The target is the Tat pathway signal sequence domain protein from Roseibium.

Target sequence: MFLLLMSCLTAEAQDGRPADRFDLQLNRLSPSGQGCLMTFVVRNGLPARLEKSAFEMVIFNGEGLVERMTVFDFGALPAGKTVVRQFEMQNMACEGIGRILVNGAKACTGEGIAPDTCIDALTAESRAEVPFGS

Starting nanobody, numbered sequentially like the target: EVQLVESGGGLVQPGGSLRLSCAASDYDISNDPVGWYRQAPGKGREFVAAISSDGRTLYADSVKGRFTISRDNSKNTVYLQMNSLRAEDTAVYYCAADGVGGPQYEYWGQGTQVTVSS

Computed backbone of the complex, before any changes:
Amino acid sequence: MFLLLMSCLTAEAQDGRPADRFDLQLNRLSPSGQGCLMTFVVRNGLPARLEKSAFEMVIFNGEGLVERMTVFDFGALPAGKTVVRQFEMQNMACEGIGRILVNGAKACTGEGIAPDTCIDALTAESRAEVPFGS
Amino acid sequence: EVQLVESGGGLVQPGGSLRLSCAASDYDISNDPVGWYRQAPGKGREFVAAISSDGRTLYADSVKGRFTISRDNSKNTVYLQMNSLRAEDTAVYYCAADGVGGPQYEYWGQGTQVTVSS
């Protein structure tokens, strides 16, 4: 019983946030003309700078059908840094988006960073009305 | 200038086969997701199939088991093999590739007509 708690099974950074995670939050969907402006809050909790970070996303409509598969490029991310990235979905209104799925990493590079590190460390969450996950 | 060109459409009988091609110029699509979409008369454009940047495939339920998406990176081309064609598959077929950094830069072809009729 105590053995199952021995690790405190997660490593934590000095400020109490989980260490060695890549945090991706869908923060807001905002109408933008005929399209939808998507706001992400991104934290690189990995121990190294990412030179490239990009994820392939599947966008589902309100009926649960696949509408698009596309890449969101979050760019270079210093270790420990939280940034905001925005992407405009052209020709798809925010109300037409039913769900967003992280389908895999398109790019994940940095010193000591294996290609699968970003997807393996990913925590995805939504603060918008649209579900977002892997 | 980036261009996607669909080809391989035509008239075919029910139960027949066609292979569509999506050839890219002035852009290397070898590691990008590519999708096939179709639009029948009087209907909205619908998803058909996609191939991910790492080669995984996804199909609409209506075509699963009949259609196969593939890519040949040496030719900068994505294919849609369409078998066991039905009248309901009649549409203009479009390919789309993700271009630069996000959905705002997606590239589309002009389409190729597929007509399934006896």

All structures and judgments of binding here come from computation, not from measurement.

## Round 1: N31S/I51L

The double mutation N31S/I51L ranks about level with the starting design, which remains the baseline. Binder residue 31, in CDR1, hydrogen-bonds to target Lys106 through its backbone, which serine can do as readily as asparagine. In CDR2, residue 51 only grazes target Met69, whether it is isoleucine or leucine.

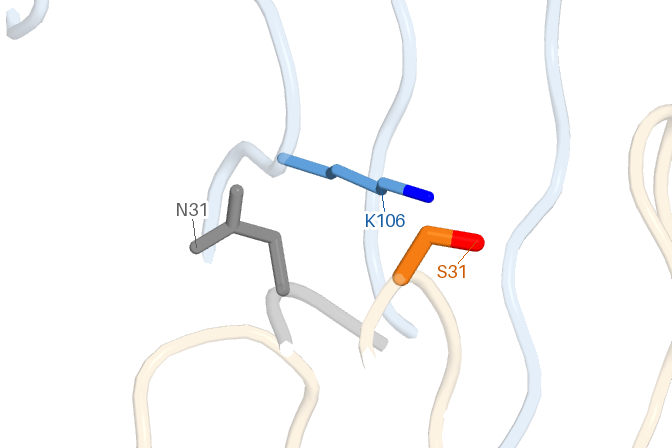
N31S beside target Lys106, with the old side chain in gray, the new one in orange and the target in blue. These views use one predicted model apiece and draw its polar contacts as dashes; the text counts only contacts that most of the models share.

## Round 2: G101L

G101L, in CDR3, gives a poorer predicted binder and is dropped. The glycine brushes target Asp73 and Phe87, whereas the leucine finds no lasting contact. The loop may be giving up glycine's backbone freedom for nothing in return.

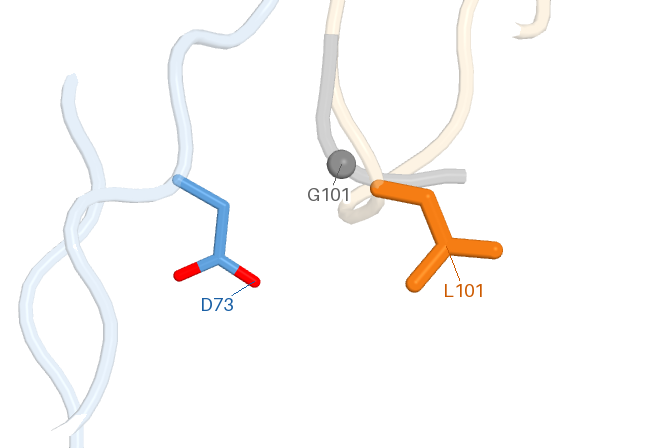
G101L with target Asp73.

## Round 3: D32S/S52T

With D32S/S52T the design ranks far lower, so the baseline stands. Binder Asp32 in CDR1 forms a salt bridge with target Lys106, and Ser52 in CDR2 rests against target Met69. The variant cannot be placed reliably, leaving no new contacts to inspect. The lost charge, threonine's extra methyl group or both could be responsible.

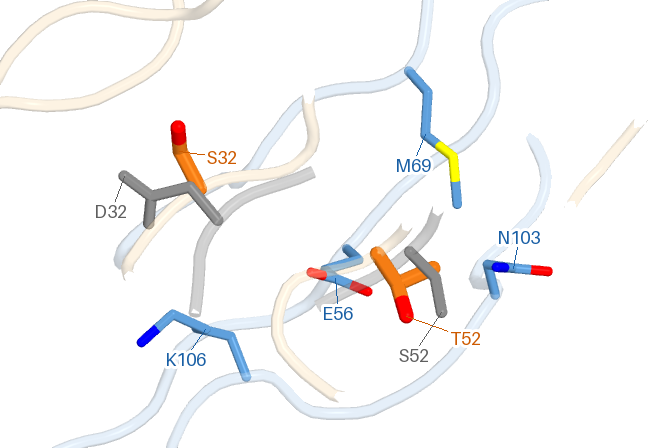
S52T and D32S with target Glu56, Met69, Asn103 and Lys106.

## Round 4: S52K

S52K alone ranks far below the baseline and is discarded. Again no trustworthy pose emerges. A long, charged lysine probably cannot fit where the small serine meets target Met69. Tight space here would also be consistent with the threonine result, although that round does not isolate it.

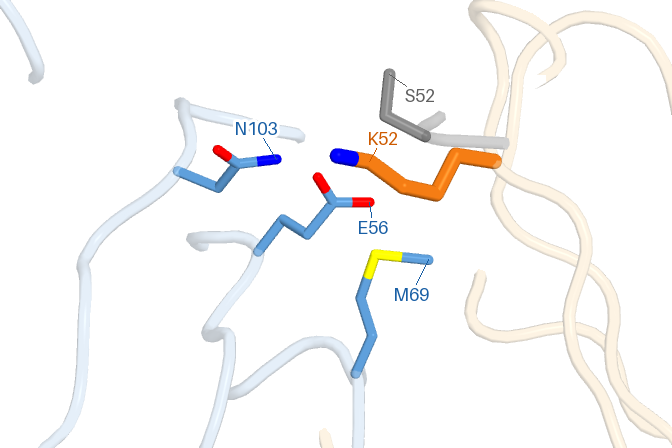
S52K with target Glu56, Met69 and Asn103.

## Round 5: N31D

N31D leaves the ranking essentially unchanged and is not adopted. Aspartate keeps the backbone hydrogen bond to target Lys106 but forms no salt bridge with it in this model. Nearby, binder Ser53 loses a hydrogen bond to target Glu56 at little apparent cost.

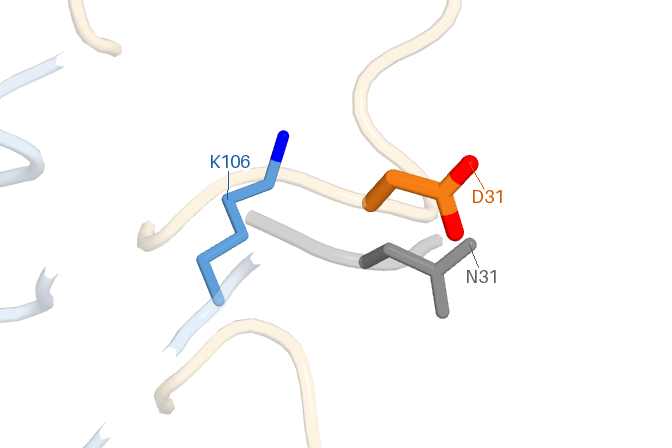
N31D beside target Lys106.

## Round 6: G102P

G102P makes a better predicted binder and becomes the baseline. This CDR3 position hardly engages the target: glycine skims Val71 and Phe87, and proline skims Asp73. The gains appear at binder Asp98, which adds a salt bridge to target Arg68 and backbone hydrogen bonds to Thr70 and Val71, while binder Pro33, Ser53 and Leu58 each lose some packing. Proline restricts the backbone, so it plausibly helps by shaping the loop.

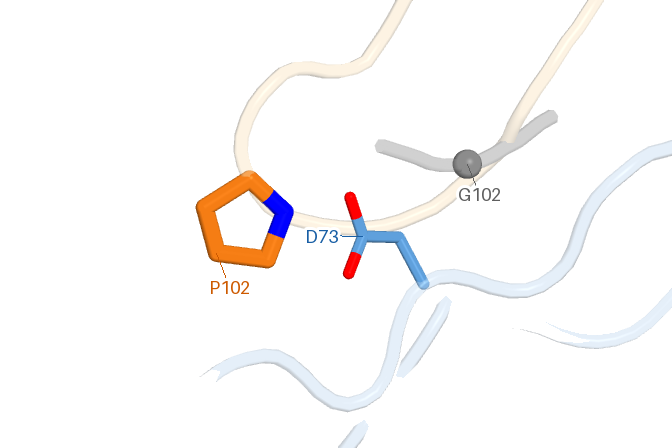
G102P near target Asp73, with the old binder laid onto the new pose.

## Round 7: Y27S/P33Q

The CDR1 pair Y27S/P33Q ranks much lower and is set aside. In the baseline, binder Tyr27 only grazes target Lys106, but Pro33 sits against target Glu56, Met69 and Val71. The variant has no dependable pose. A longer, polar glutamine may suit that partly hydrophobic patch badly, though losing the tyrosine could also disturb the loop.

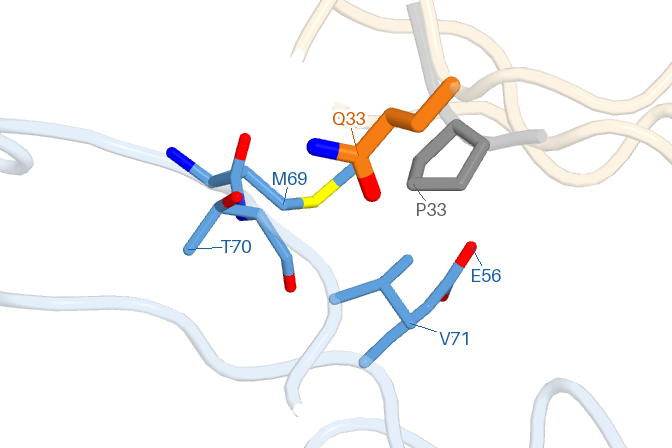
P33Q with target Glu56, Met69, Thr70 and Val71.

## Round 8: G99W

G99W, in CDR3, is a poorer predicted binder and is not kept. Glycine lies lightly against target Thr70 and Val71, whereas tryptophan covers target Ala54, Val71, Asp73 and Lys106 and hydrogen-bonds to Asp73. Some contacts return elsewhere too, but binder Asp98 loses its backbone pairing with target Val71. The bulky ring may shift the loop enough to outweigh the added contacts.

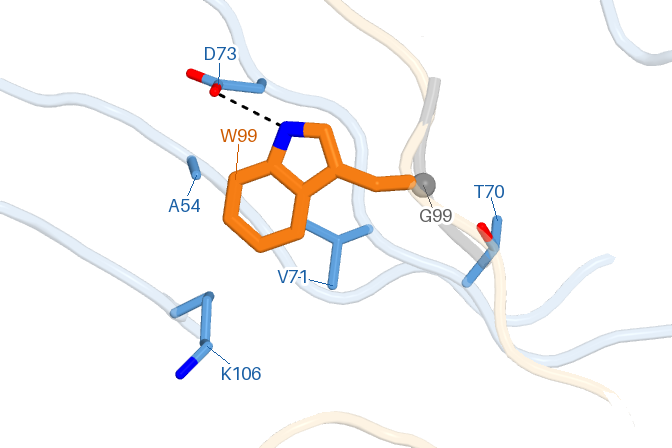
G99W with target Ala54, Thr70, Val71, Asp73 and Lys106.

## Round 9: P33V/E106N

P33V/E106N ranks higher, and both mutations carry forward. Binder Val33, compact and nonpolar like proline, keeps target Met69 and trades Glu56 and Val71 for Thr70. In CDR3, Glu106 scarcely reaches target Arg68 and Gln90, whereas Asn106 lies against Arg68 and hydrogen-bonds to target Asn91 and, through its backbone, Gln90.

Elsewhere, binder Tyr37 regains a hydrogen bond to the backbone of target Glu67. Binder Asp32 loses its salt bridge, and Ser53 switches its hydrogen bonding from target Glu56 to Lys106. The credit cannot be divided between the mutations.

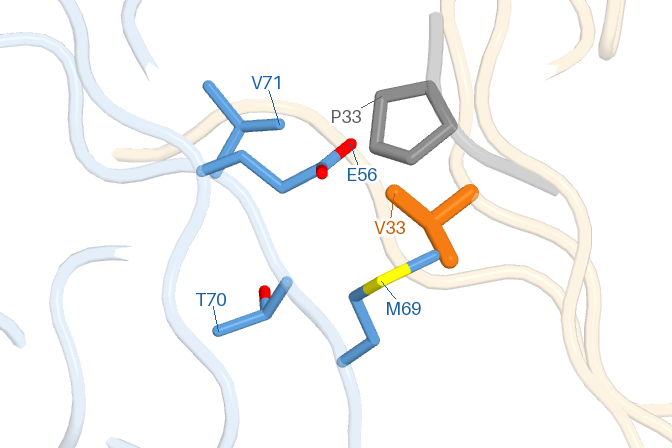
P33V with target Glu56, Met69, Thr70 and Val71.

## Round 10: N31D/D54T

N31D/D54T is a better predicted binder and takes over as the baseline. Binder Asn31 has by now only a glancing contact with target Lys106, and aspartate turns it into a salt bridge. In CDR2, Asp54 has no stable partner, while Thr54 hydrogen-bonds to target Glu56 and leans on Lys106. Binder Ser52 and Arg56 also settle against Glu56.

Removing a negative charge near that glutamate may help. N31D was neutral earlier, but on a different baseline, so either mutation could contribute here.

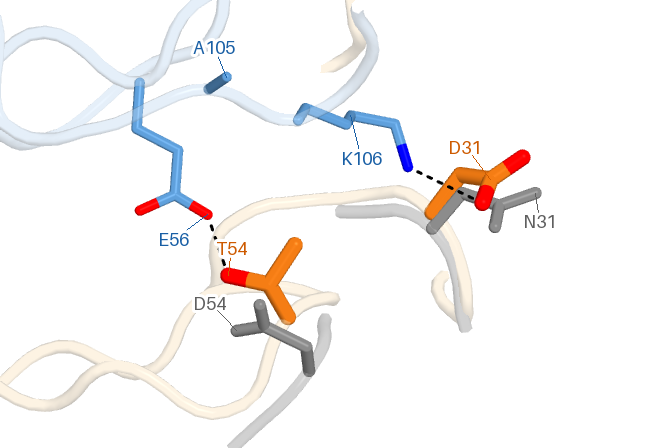
D54T and N31D with target Glu56, Ala105 and Lys106.

## Round 11: R56Y/D98K

R56Y/D98K falls far lower in the ranking and is rejected. In the baseline, binder Arg56 forms a salt bridge with target Glu56, and binder Asp98 forms one with target Arg68. Tyrosine removes the first charge, and lysine reverses the second. Losing this complementarity is a likely cause, but the variant yields no reliable pose and neither mutation is tested alone.

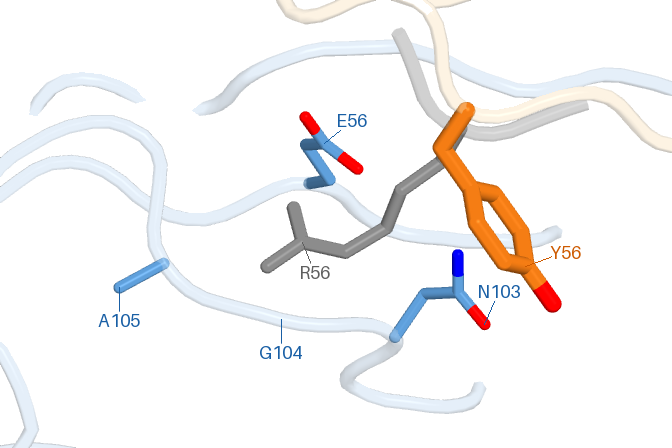
R56Y with target Glu56, Asn103, Gly104 and Ala105, the variant laid onto the earlier design's pose.

## Round 12: G99I/Q104I

G99I/Q104I roughly ties with the baseline, which stays in place. Binder Ile99 loses glycine's faint contact with target Thr70 and Val71. Binder Gln104 hydrogen-bonds to those same residues; Ile104 gives up these bonds, nestles against target Phe72, Phe87 and Met89, and pairs its backbone with Glu88 and Gln90. Isoleucine suits that hydrophobic patch, but binder Gly101 loses its backbone bond to target Val71, and gains and losses may cancel.

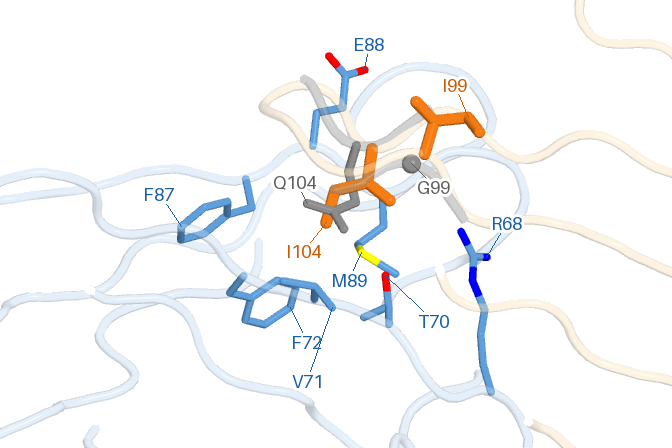
Q104I and G99I with target Arg68, Thr70, Val71, Phe72, Phe87, Glu88 and Met89.

## Round 13: G55L/Q104I

G55L/Q104I ranks above the baseline and replaces it. Binder Ile104 makes the same exchange of contacts as in the previous round, while position 55 in CDR2 has no persistent contact as glycine or leucine. The contacts therefore do not explain the different outcome. Leu55 may help indirectly, or Ile99 may have masked a benefit of Ile104.

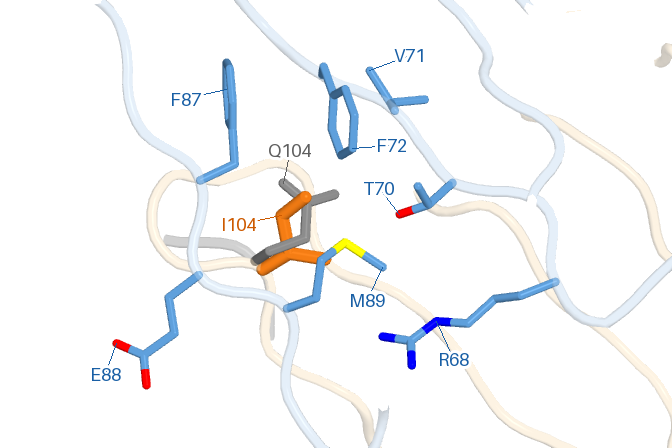
Q104I with target Arg68, Thr70, Val71, Phe72, Phe87, Glu88 and Met89.

## Round 14: L58V/P103R/Y105K

The triple mutation L58V/P103R/Y105K yields a better predicted binder and is kept. Shortened to valine, binder residue 58 retains target Met69 and exchanges target Val58 for Val66. In CDR3, Arg103 forms a salt bridge with target Glu88, which proline only brushed, and binder Pro102 gains a backbone pairing with that glutamate. Binder Lys105 largely gives up the tyrosine's packing against target Gln90. The new bonds to Glu88 are an attractive explanation, though no variant isolates them.

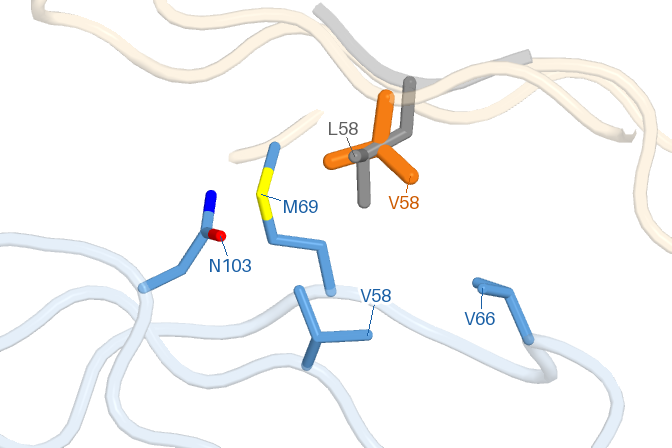
The binder's L58V with target Val58, Val66, Met69 and Asn103.

## Round 15: V33Y/V100Y

V33Y/V100Y ranks lower, leaving the baseline as it is. Both tyrosines keep the valines' partners and add more. Binder Tyr33 reaches target Val71 and hydrogen-bonds to Glu56, and binder Tyr100 reaches target Lys106 and hydrogen-bonds to Asp73. However, binder Phe47, Ser52 and Val58 lose their packing against target Glu67, Glu56 and Val66, respectively, suggesting that one or both rings displace the rest of the interface.

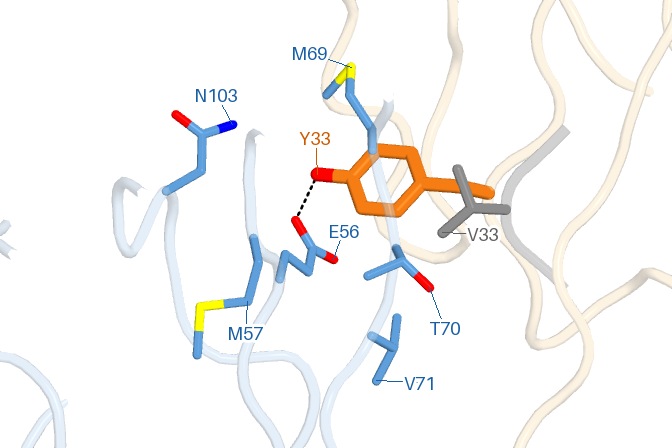
V33Y with target Glu56, Met57, Met69, Thr70, Val71 and Asn103.

## The resulting design

The best design comes from round 14 and ranks far higher than the start, with a confidently predicted interface. It carries N31D/P33V/D54T/G55L/L58V/G102P/P103R/Q104I/Y105K/E106N.

Final sequence: EVQLVESGGGLVQPGGSLRLSCAASDYDISDDVVGWYRQAPGKGREFVAAISSTLRTVYADSVKGRFTISRDNSKNTVYLQMNSLRAEDTAVYYCAADGVGPRIKNYWGQGTQVTVSS

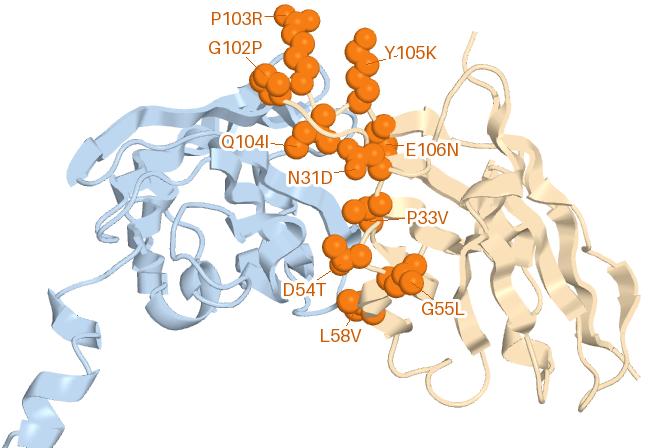
The whole final complex, with the target in pale blue, the binder in pale orange and side chains that differ from the start as orange spheres.

## What this target wants

The predictions favor matched charges: binder Asp31, Arg56, Asp98 and Arg103 opposite target Lys106, Glu56, Arg68 and Glu88, respectively. They also favor modest nonpolar side chains, with binder Val33, Ala50 and Val58 around target Met69, and binder Ile104 against target Phe72, Phe87 and Met89.

Small polar residues supply hydrogen bonds, from binder Ser52 and Thr54 to target Glu56 and from binder Asn106 to target Asn91. Proline is preferred over glycine at binder position 102, in a stretch whose backbone pairs with target Glu88 and Gln90. The framework contributes too, through Tyr37 and Phe47 near target Val66 and Glu67.

The models argue against enlarging binder Ser52, or placing tryptophan at 99 or leucine at 101. On evidence from paired mutations only, they also discourage glutamine or tyrosine at 33 and disturbing the charges at 56 and 98. Bulky aromatics that add contacts rank lower in both rounds that show them doing so, so fit appears to matter more than coverage.